# Mutations in an antibody Fv modelled against a Gfo/Idh/MocA family protein

The target is a Gfo/Idh/MocA family protein from *Tetragenococcus koreensis*.

Target sequence, possibly a single domain: MRNYQWGIIGTGDIAHQFVSQFKNNQSSISGVAARNFEKTKAFAQEYSIPSAYETVEELLDNPEIDMVYVAVPNNIHHYYITKSLQKGKHVLCGMCQIF

Starting Fv, numbered sequentially along each chain: VH: EVQLQESGPSLVKPSQTLSLTCSVTGDSVTSDYSSWIRKFPGNKLEYMGYIDDEGDTYYHPSLKSRISITRDTSKNQYYLQLNSVTTEDTATYYCARVRLYYWGQGTSVTVSS VL: DIVLTQSPATLSVTPGDSVSLSCRASQSVKRYLHWYQQKSHESPRLLIKYASKLASGIPSRFSGSGSGTDFTLSINSVETEDFGMYFCQQSWEKPKTFGGGTKLEIK

All structures and binding effects described here are computed, and none has been measured.

## 1. Heavy-chain position 32

The first variant has glycine in place of heavy-chain Asp32, a CDR-H1 residue with no lasting target contact. It scores far below the starting design, which remains the incumbent. No reliable binding mode emerges. Lost contacts cannot explain this, though glycine may loosen the loop.

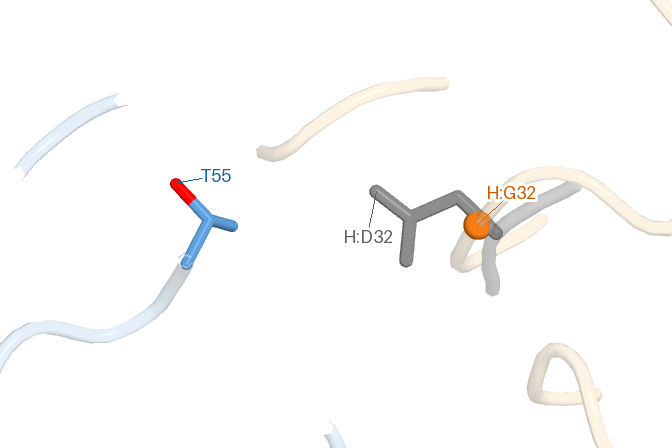
Glycine in place of heavy-chain Asp32 near target Thr55, overlaid on the incumbent's pose, with the old side chain gray, the new orange and target residues blue. Dashes in these pictures mark polar contacts in a single prediction; the discussion ignores those that don't recur across predictions.

## 2. Heavy-chain positions 31, 33 and 98

The heavy chain receives asparagine in place of Ser31, histidine in place of Tyr33 and asparagine in place of Val98. Only Tyr33, in CDR-H1, reaches the target, grazing Arg35 and Asn36. The calculation strongly disfavors the combination. The complex is too uncertain to interpret, and no single mutation can be blamed.

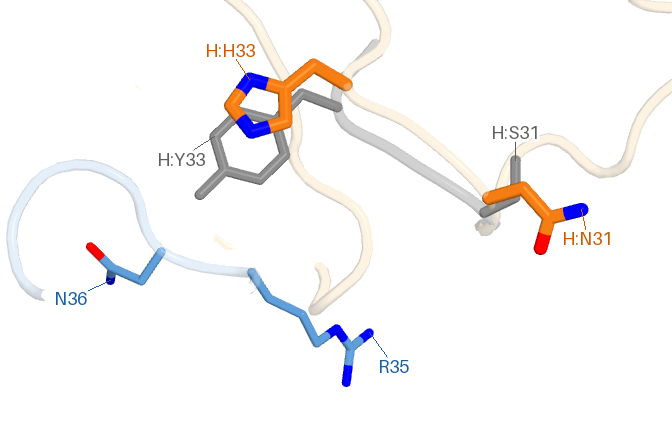
Histidine in place of heavy-chain Tyr33 and asparagine in place of Ser31, overlaid on the incumbent's pose near target Arg35 and Asn36.

## 3. Heavy-chain position 32 and light-chain positions 32, 49 and 50

Leucine in place of heavy-chain Asp32 accompanies three light-chain mutations: isoleucine in place of Tyr32, glutamate in place of Lys49 and histidine in place of Tyr50. Tyr32 (CDR-L1) rests against target Phe37 and hydrogen-bonds to the Ala52 backbone. Framework Lys49 forms a salt bridge with target Glu58, while Tyr50 (CDR-L2) lies against target Glu54 and Glu58, hydrogen-bonding to the former.

Computed binding drops sharply, and the Fv cannot be placed with confidence. Repulsion between the new glutamate and target Glu58 is one plausible cause among several.

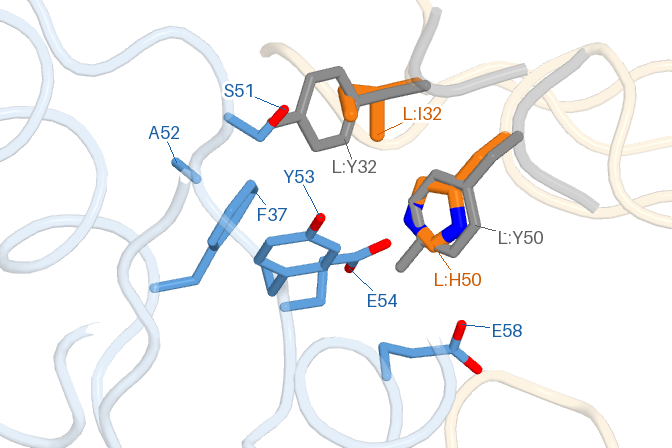
Histidine in place of light-chain Tyr50 and isoleucine in place of Tyr32, overlaid on the incumbent's pose beside target Phe37, Ala52, Glu54 and Glu58.

## 4. Heavy-chain position 99

This variant has proline in place of heavy-chain Arg99, which extends from CDR-H3 to touch target Thr55 and hydrogen-bond to the backbone at Arg35 and Glu54. Predicted binding is much weaker, with no dependable pose. Proline cannot donate those bonds, and this arrangement probably needs them.

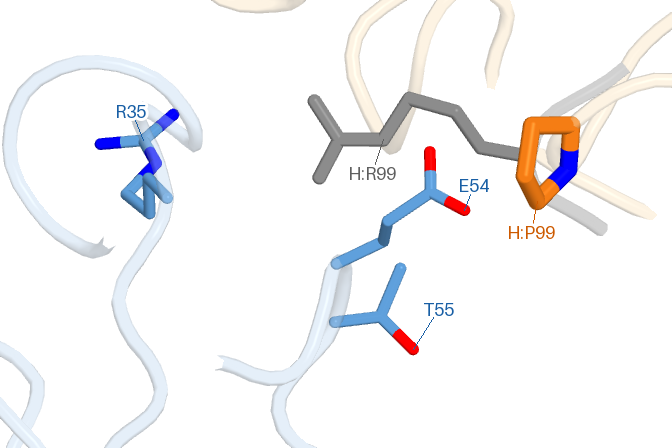
Proline in place of heavy-chain Arg99, overlaid on the incumbent's pose near target Arg35, Glu54 and Thr55.

## 5. Heavy-chain positions 98 and 99 and light-chain positions 32 and 53

The heavy chain takes asparagine in place of Val98 and proline in place of Arg99, and the light chain asparagine in place of Tyr32 and isoleucine in place of Lys53. Arg99 and Tyr32 make the contacts described above; Val98 and Lys53 (CDR-L2) have no persistent partner.

The modelled interface improves, and this variant becomes the incumbent. The pose shifts, bringing heavy-chain Pro99 against target Glu58, while Asn98 stays out of contact. Light-chain Asn32 keeps the bond to the target Ala52 backbone but loses Phe37, and Ile53 meets target Asn62.

Elsewhere in the light chain, Lys49 switches from target Glu58 to Asp61, and Ser91 loses its hydrogen bond to target Glu54. Tyr50 moves its own bond to that residue's backbone and settles against target Tyr53. The new pose may be what accommodates proline, but credit belongs to the set.

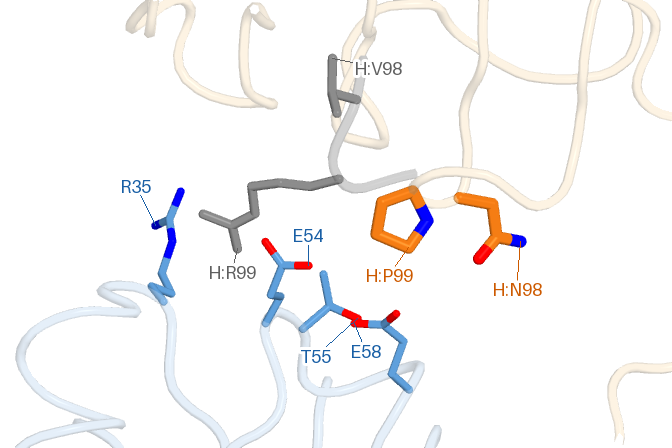
Proline in place of heavy-chain Arg99 and asparagine in place of Val98, with target Arg35, Glu54, Thr55 and Glu58.

## 6. Heavy-chain position 99

Arginine returns in place of heavy-chain Pro99, which lies against target Glu58. Computed binding goes down, so proline stays. The arginine touches target Thr55 and forms a salt bridge and a backbone hydrogen bond with target Glu54, yet these do not compensate. In this background, proline's rigidity or its fit against Glu58 seems to matter more.

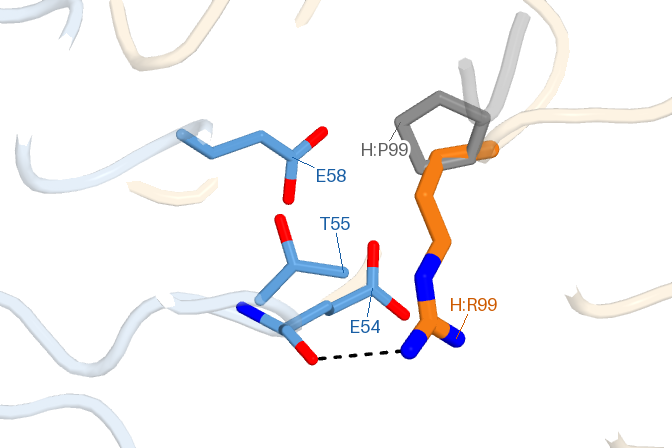
Arginine in place of heavy-chain Pro99, with target Glu54, Thr55 and Glu58.

## 7. Light-chain position 91

Here phenylalanine stands in place of light-chain Ser91, a CDR-L3 residue in marginal contact with target Phe37 and Glu54. The variant scores far below the incumbent and has no well-defined binding mode. The site probably lacks room for a ring.

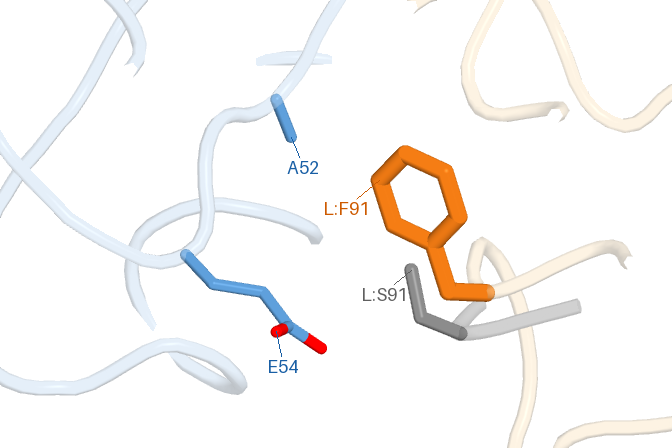
Phenylalanine in place of light-chain Ser91, with target Ala52 and Glu54.

## 8. Heavy-chain positions 33 and 99 and light-chain positions 32 and 53

The heavy chain carries histidine in place of Tyr33 and asparagine in place of Pro99; the light chain carries tyrosine in place of Asn32 and glutamine in place of Ile53. In that order, the old residues brush target Glu54, contact Glu58, bond to the Ala52 backbone and touch Asn62.

The modelled interface deteriorates severely, leaving the pose uncertain. Three mutations from variant 5 are replaced at once, which may remove the support for the shifted arrangement.

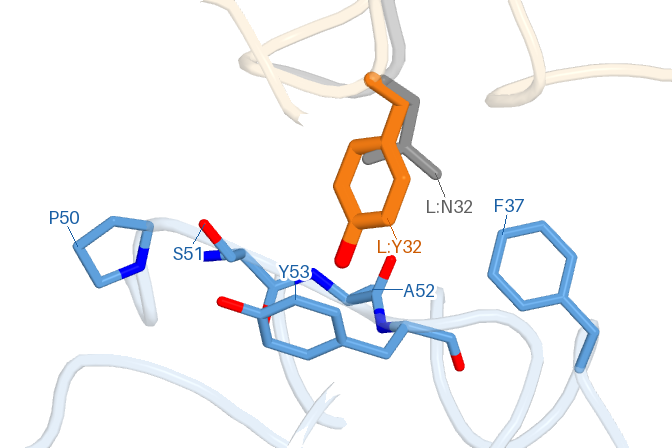
Tyrosine in place of light-chain Asn32, overlaid on the incumbent's pose near target Phe37, Pro50 and Ala52.

## 9. Light-chain position 49

The single mutation is arginine in place of light-chain Lys49, the framework residue paired with target Asp61. Predicted binding is stronger, and arginine is carried forward. It forms a salt bridge with target Glu58 instead and also lies against that residue. Its broad, flat guanidinium group probably fits this acidic helix better than lysine's amine does.

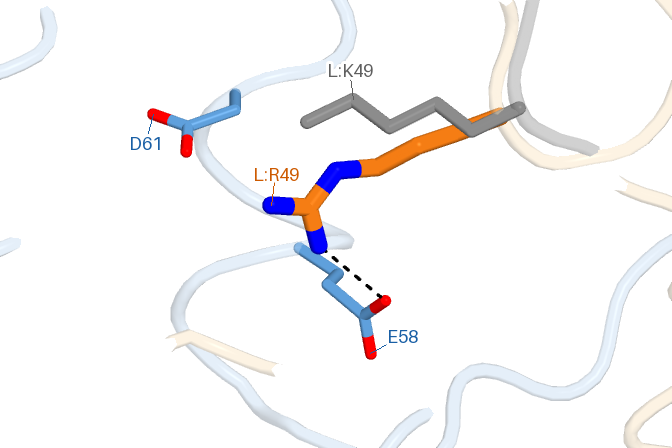
Arginine in place of light-chain Lys49, with target Glu58 and Asp61.

## 10. Heavy-chain position 31

This variant has asparagine in place of heavy-chain Ser31, which sits in CDR-H1 without a regular target partner. Computed binding is essentially unchanged, and the incumbent stands. Asparagine finds no partner either, consistent with a position outside the interface.

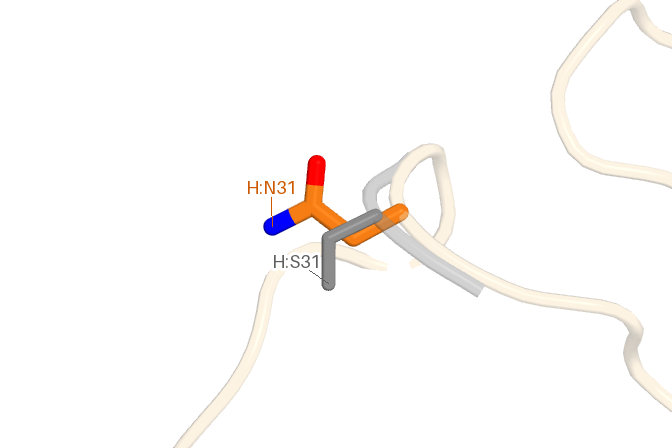
Asparagine in place of heavy-chain Ser31, with no target residue near enough to draw.

## 11. Light-chain positions 32, 50, 53 and 92

The light chain receives phenylalanine in place of Asn32, tryptophan in place of Tyr50, leucine in place of Ile53 and asparagine in place of Trp92. Asn32 bonds to the target Ala52 backbone, and Ile53 touches Asn62. Tyr50 lies against target Tyr53 and Glu58, hydrogen-bonding to Glu58 and the Glu54 backbone. Trp92 (CDR-L3) covers target Lys41 and Gln45, and its backbone bonds to Lys41.

The calculation heavily disfavors this variant and gives no trustworthy pose. With so many contacts disturbed, the cause cannot be assigned.

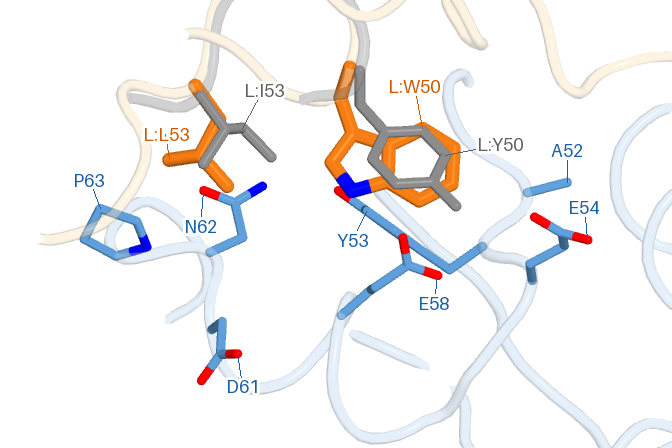
Tryptophan in place of light-chain Tyr50 and leucine in place of Ile53, overlaid on the incumbent's pose near target Tyr53, Glu54, Glu58 and Asn62.

## 12. Heavy-chain position 99 and light-chain positions 49, 53 and 96

Asparagine in place of heavy-chain Pro99 joins light-chain histidine in place of Arg49, glutamine in place of Ile53 and arginine in place of Lys96. Pro99 and Arg49 both engage target Glu58, Ile53 touches Asn62, and Lys96 (CDR-L3) forms a salt bridge with target Glu54.

Predicted binding is far weaker. Heavy-chain Asn99 hydrogen-bonds to target Glu54 and Glu58, light-chain Gln53 bonds to target Tyr53 and Asn62, and light-chain Arg96 keeps the Glu54 salt bridge. Light-chain His49 touches Glu58 without a salt bridge. The added hydrogen bonds may not repay the loss of that charge pair and the proline.

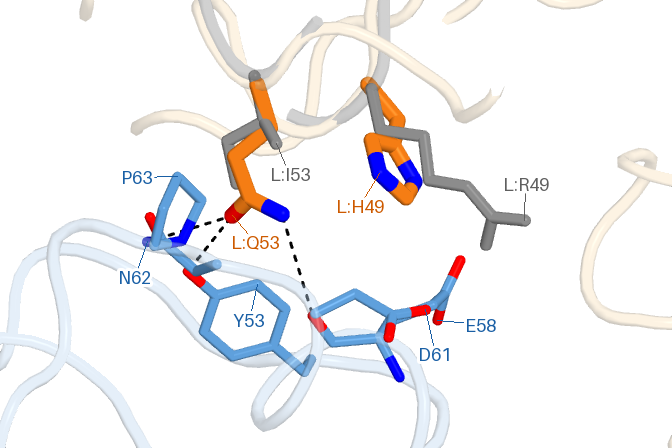
Glutamine in place of light-chain Ile53 and histidine in place of Arg49, with target Tyr53, Glu58, Asp61 and Asn62.

## 13. Light-chain position 50

Tryptophan in place of light-chain Tyr50 is now tested alone, altering the residue that contacts target Tyr53, Glu54 and Glu58. Computed binding falls steeply, and the Fv's placement becomes unreliable. Tryptophan is bulkier and lacks the hydroxyl, so it probably cannot reproduce tyrosine's fit and bonding. This mutation could suffice to explain variant 11.

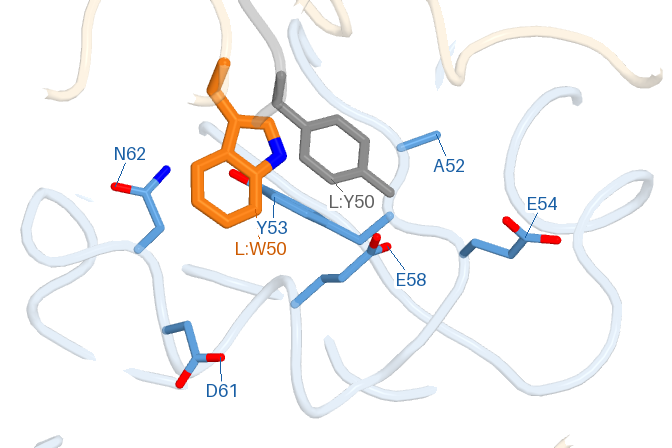
Tryptophan in place of light-chain Tyr50, overlaid on the incumbent's pose near target Tyr53, Glu54 and Glu58.

## 14. Heavy-chain positions 31 and 101 and light-chain position 30

The heavy chain takes asparagine in place of Ser31 and lysine in place of Tyr101 (CDR-H3), both away from the target. The light chain takes valine in place of Lys30 (CDR-L1), which skims target Gln45.

The variant scores above the incumbent and replaces it. Light-chain Val30 lightly touches target Pro50, and the new heavy-chain residues remain out of contact, so contacts hardly explain the gain. Asn31 was neutral alone, which suggests that the other two mutations matter more.

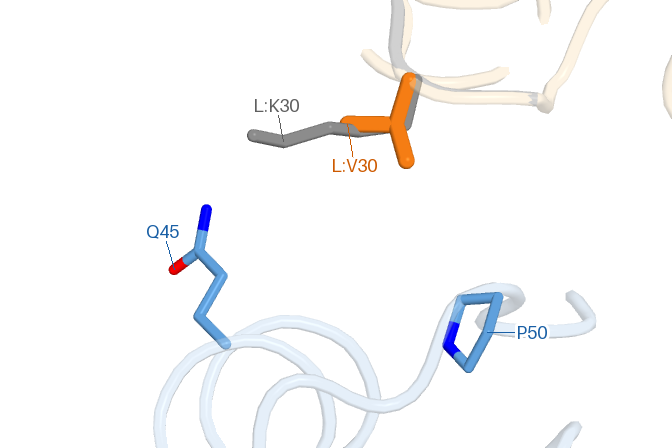
Valine in place of light-chain Lys30, with target Gln45 and Pro50.

## 15. Light-chain positions 32, 49, 91 and 96

The light chain has leucine in place of Asn32, tyrosine in place of Arg49, tyrosine in place of Ser91 and asparagine in place of Lys96. Asn32 bonds to the target Ala52 backbone, Ser91 grazes Phe37 and Glu54, and Arg49 and Lys96 pair with target Glu58 and Glu54, respectively.

The modelled interface deteriorates markedly, and no credible pose remains. Removing the positive charges and crowding position 91 are both plausible contributors.

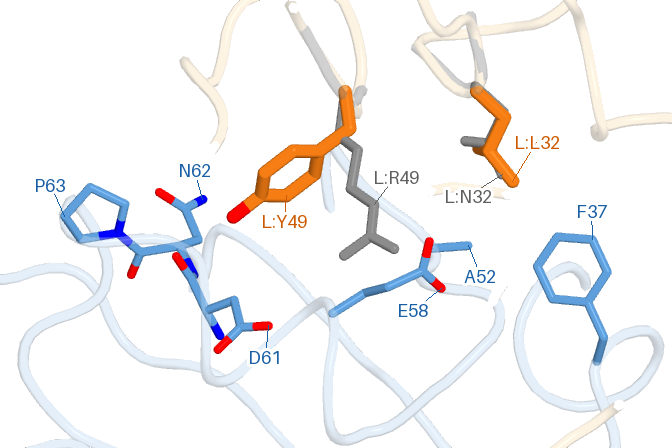
Tyrosine in place of light-chain Arg49 and leucine in place of Asn32, overlaid on the incumbent's pose near target Phe37, Ala52 and Glu58.

## The best design and what the target favors

Variant 14 is the best overall, with a confidently modelled interface and much stronger predicted binding than the start. It retains heavy-chain Asn31, Asn98, Pro99 and Lys101, and light-chain Val30, Asn32, Arg49 and Ile53.

Final sequence: VH: EVQLQESGPSLVKPSQTLSLTCSVTGDSVTNDYSSWIRKFPGNKLEYMGYIDDEGDTYYHPSLKSRISITRDTSKNQYYLQLNSVTTEDTATYYCARNPLKYWGQGTSVTVSS VL: DIVLTQSPATLSVTPGDSVSLSCRASQSVVRNLHWYQQKSHESPRLLIRYASILASGIPSRFSGSGSGTDFTLSINSVETEDFGMYFCQQSWEKPKTFGGGTKLEIK

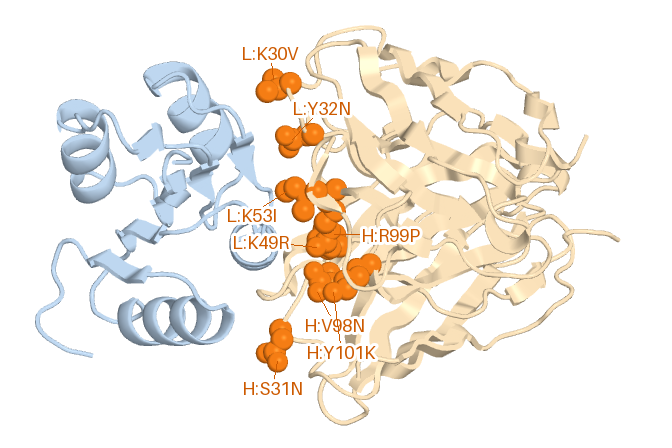
The final complex, with the target pale blue, the binder pale orange and side chains that differ from the start as orange spheres.

The predictions favor a binder centered on target Glu54 and Glu58. Light-chain Lys96 and Arg49 supply the matching positive charges, with arginine preferred to lysine at 49. Light-chain Tyr50 contributes both a ring and hydrogen bonds. Heavy-chain Pro99 fits against Glu58, but is favored only alongside the accompanying mutations.

Around this center, light-chain Asn32 bonds to the target Ala52 backbone, and nonpolar Ile53 lies against target Tyr53 and Asn62. Light-chain Trp92 and Glu93 engage target Lys41, and heavy-chain Glu54 pairs with target Arg35. None of these outer contacts is tested in isolation.

The calculations disfavor tryptophan at light-chain 50, a bulky ring at light-chain 91 and glycine at heavy-chain 32. Every variant that removes the positive charge at light-chain 49 also scores far lower, though each carries other mutations. Extra hydrogen bonds alone do not ensure stronger predicted binding.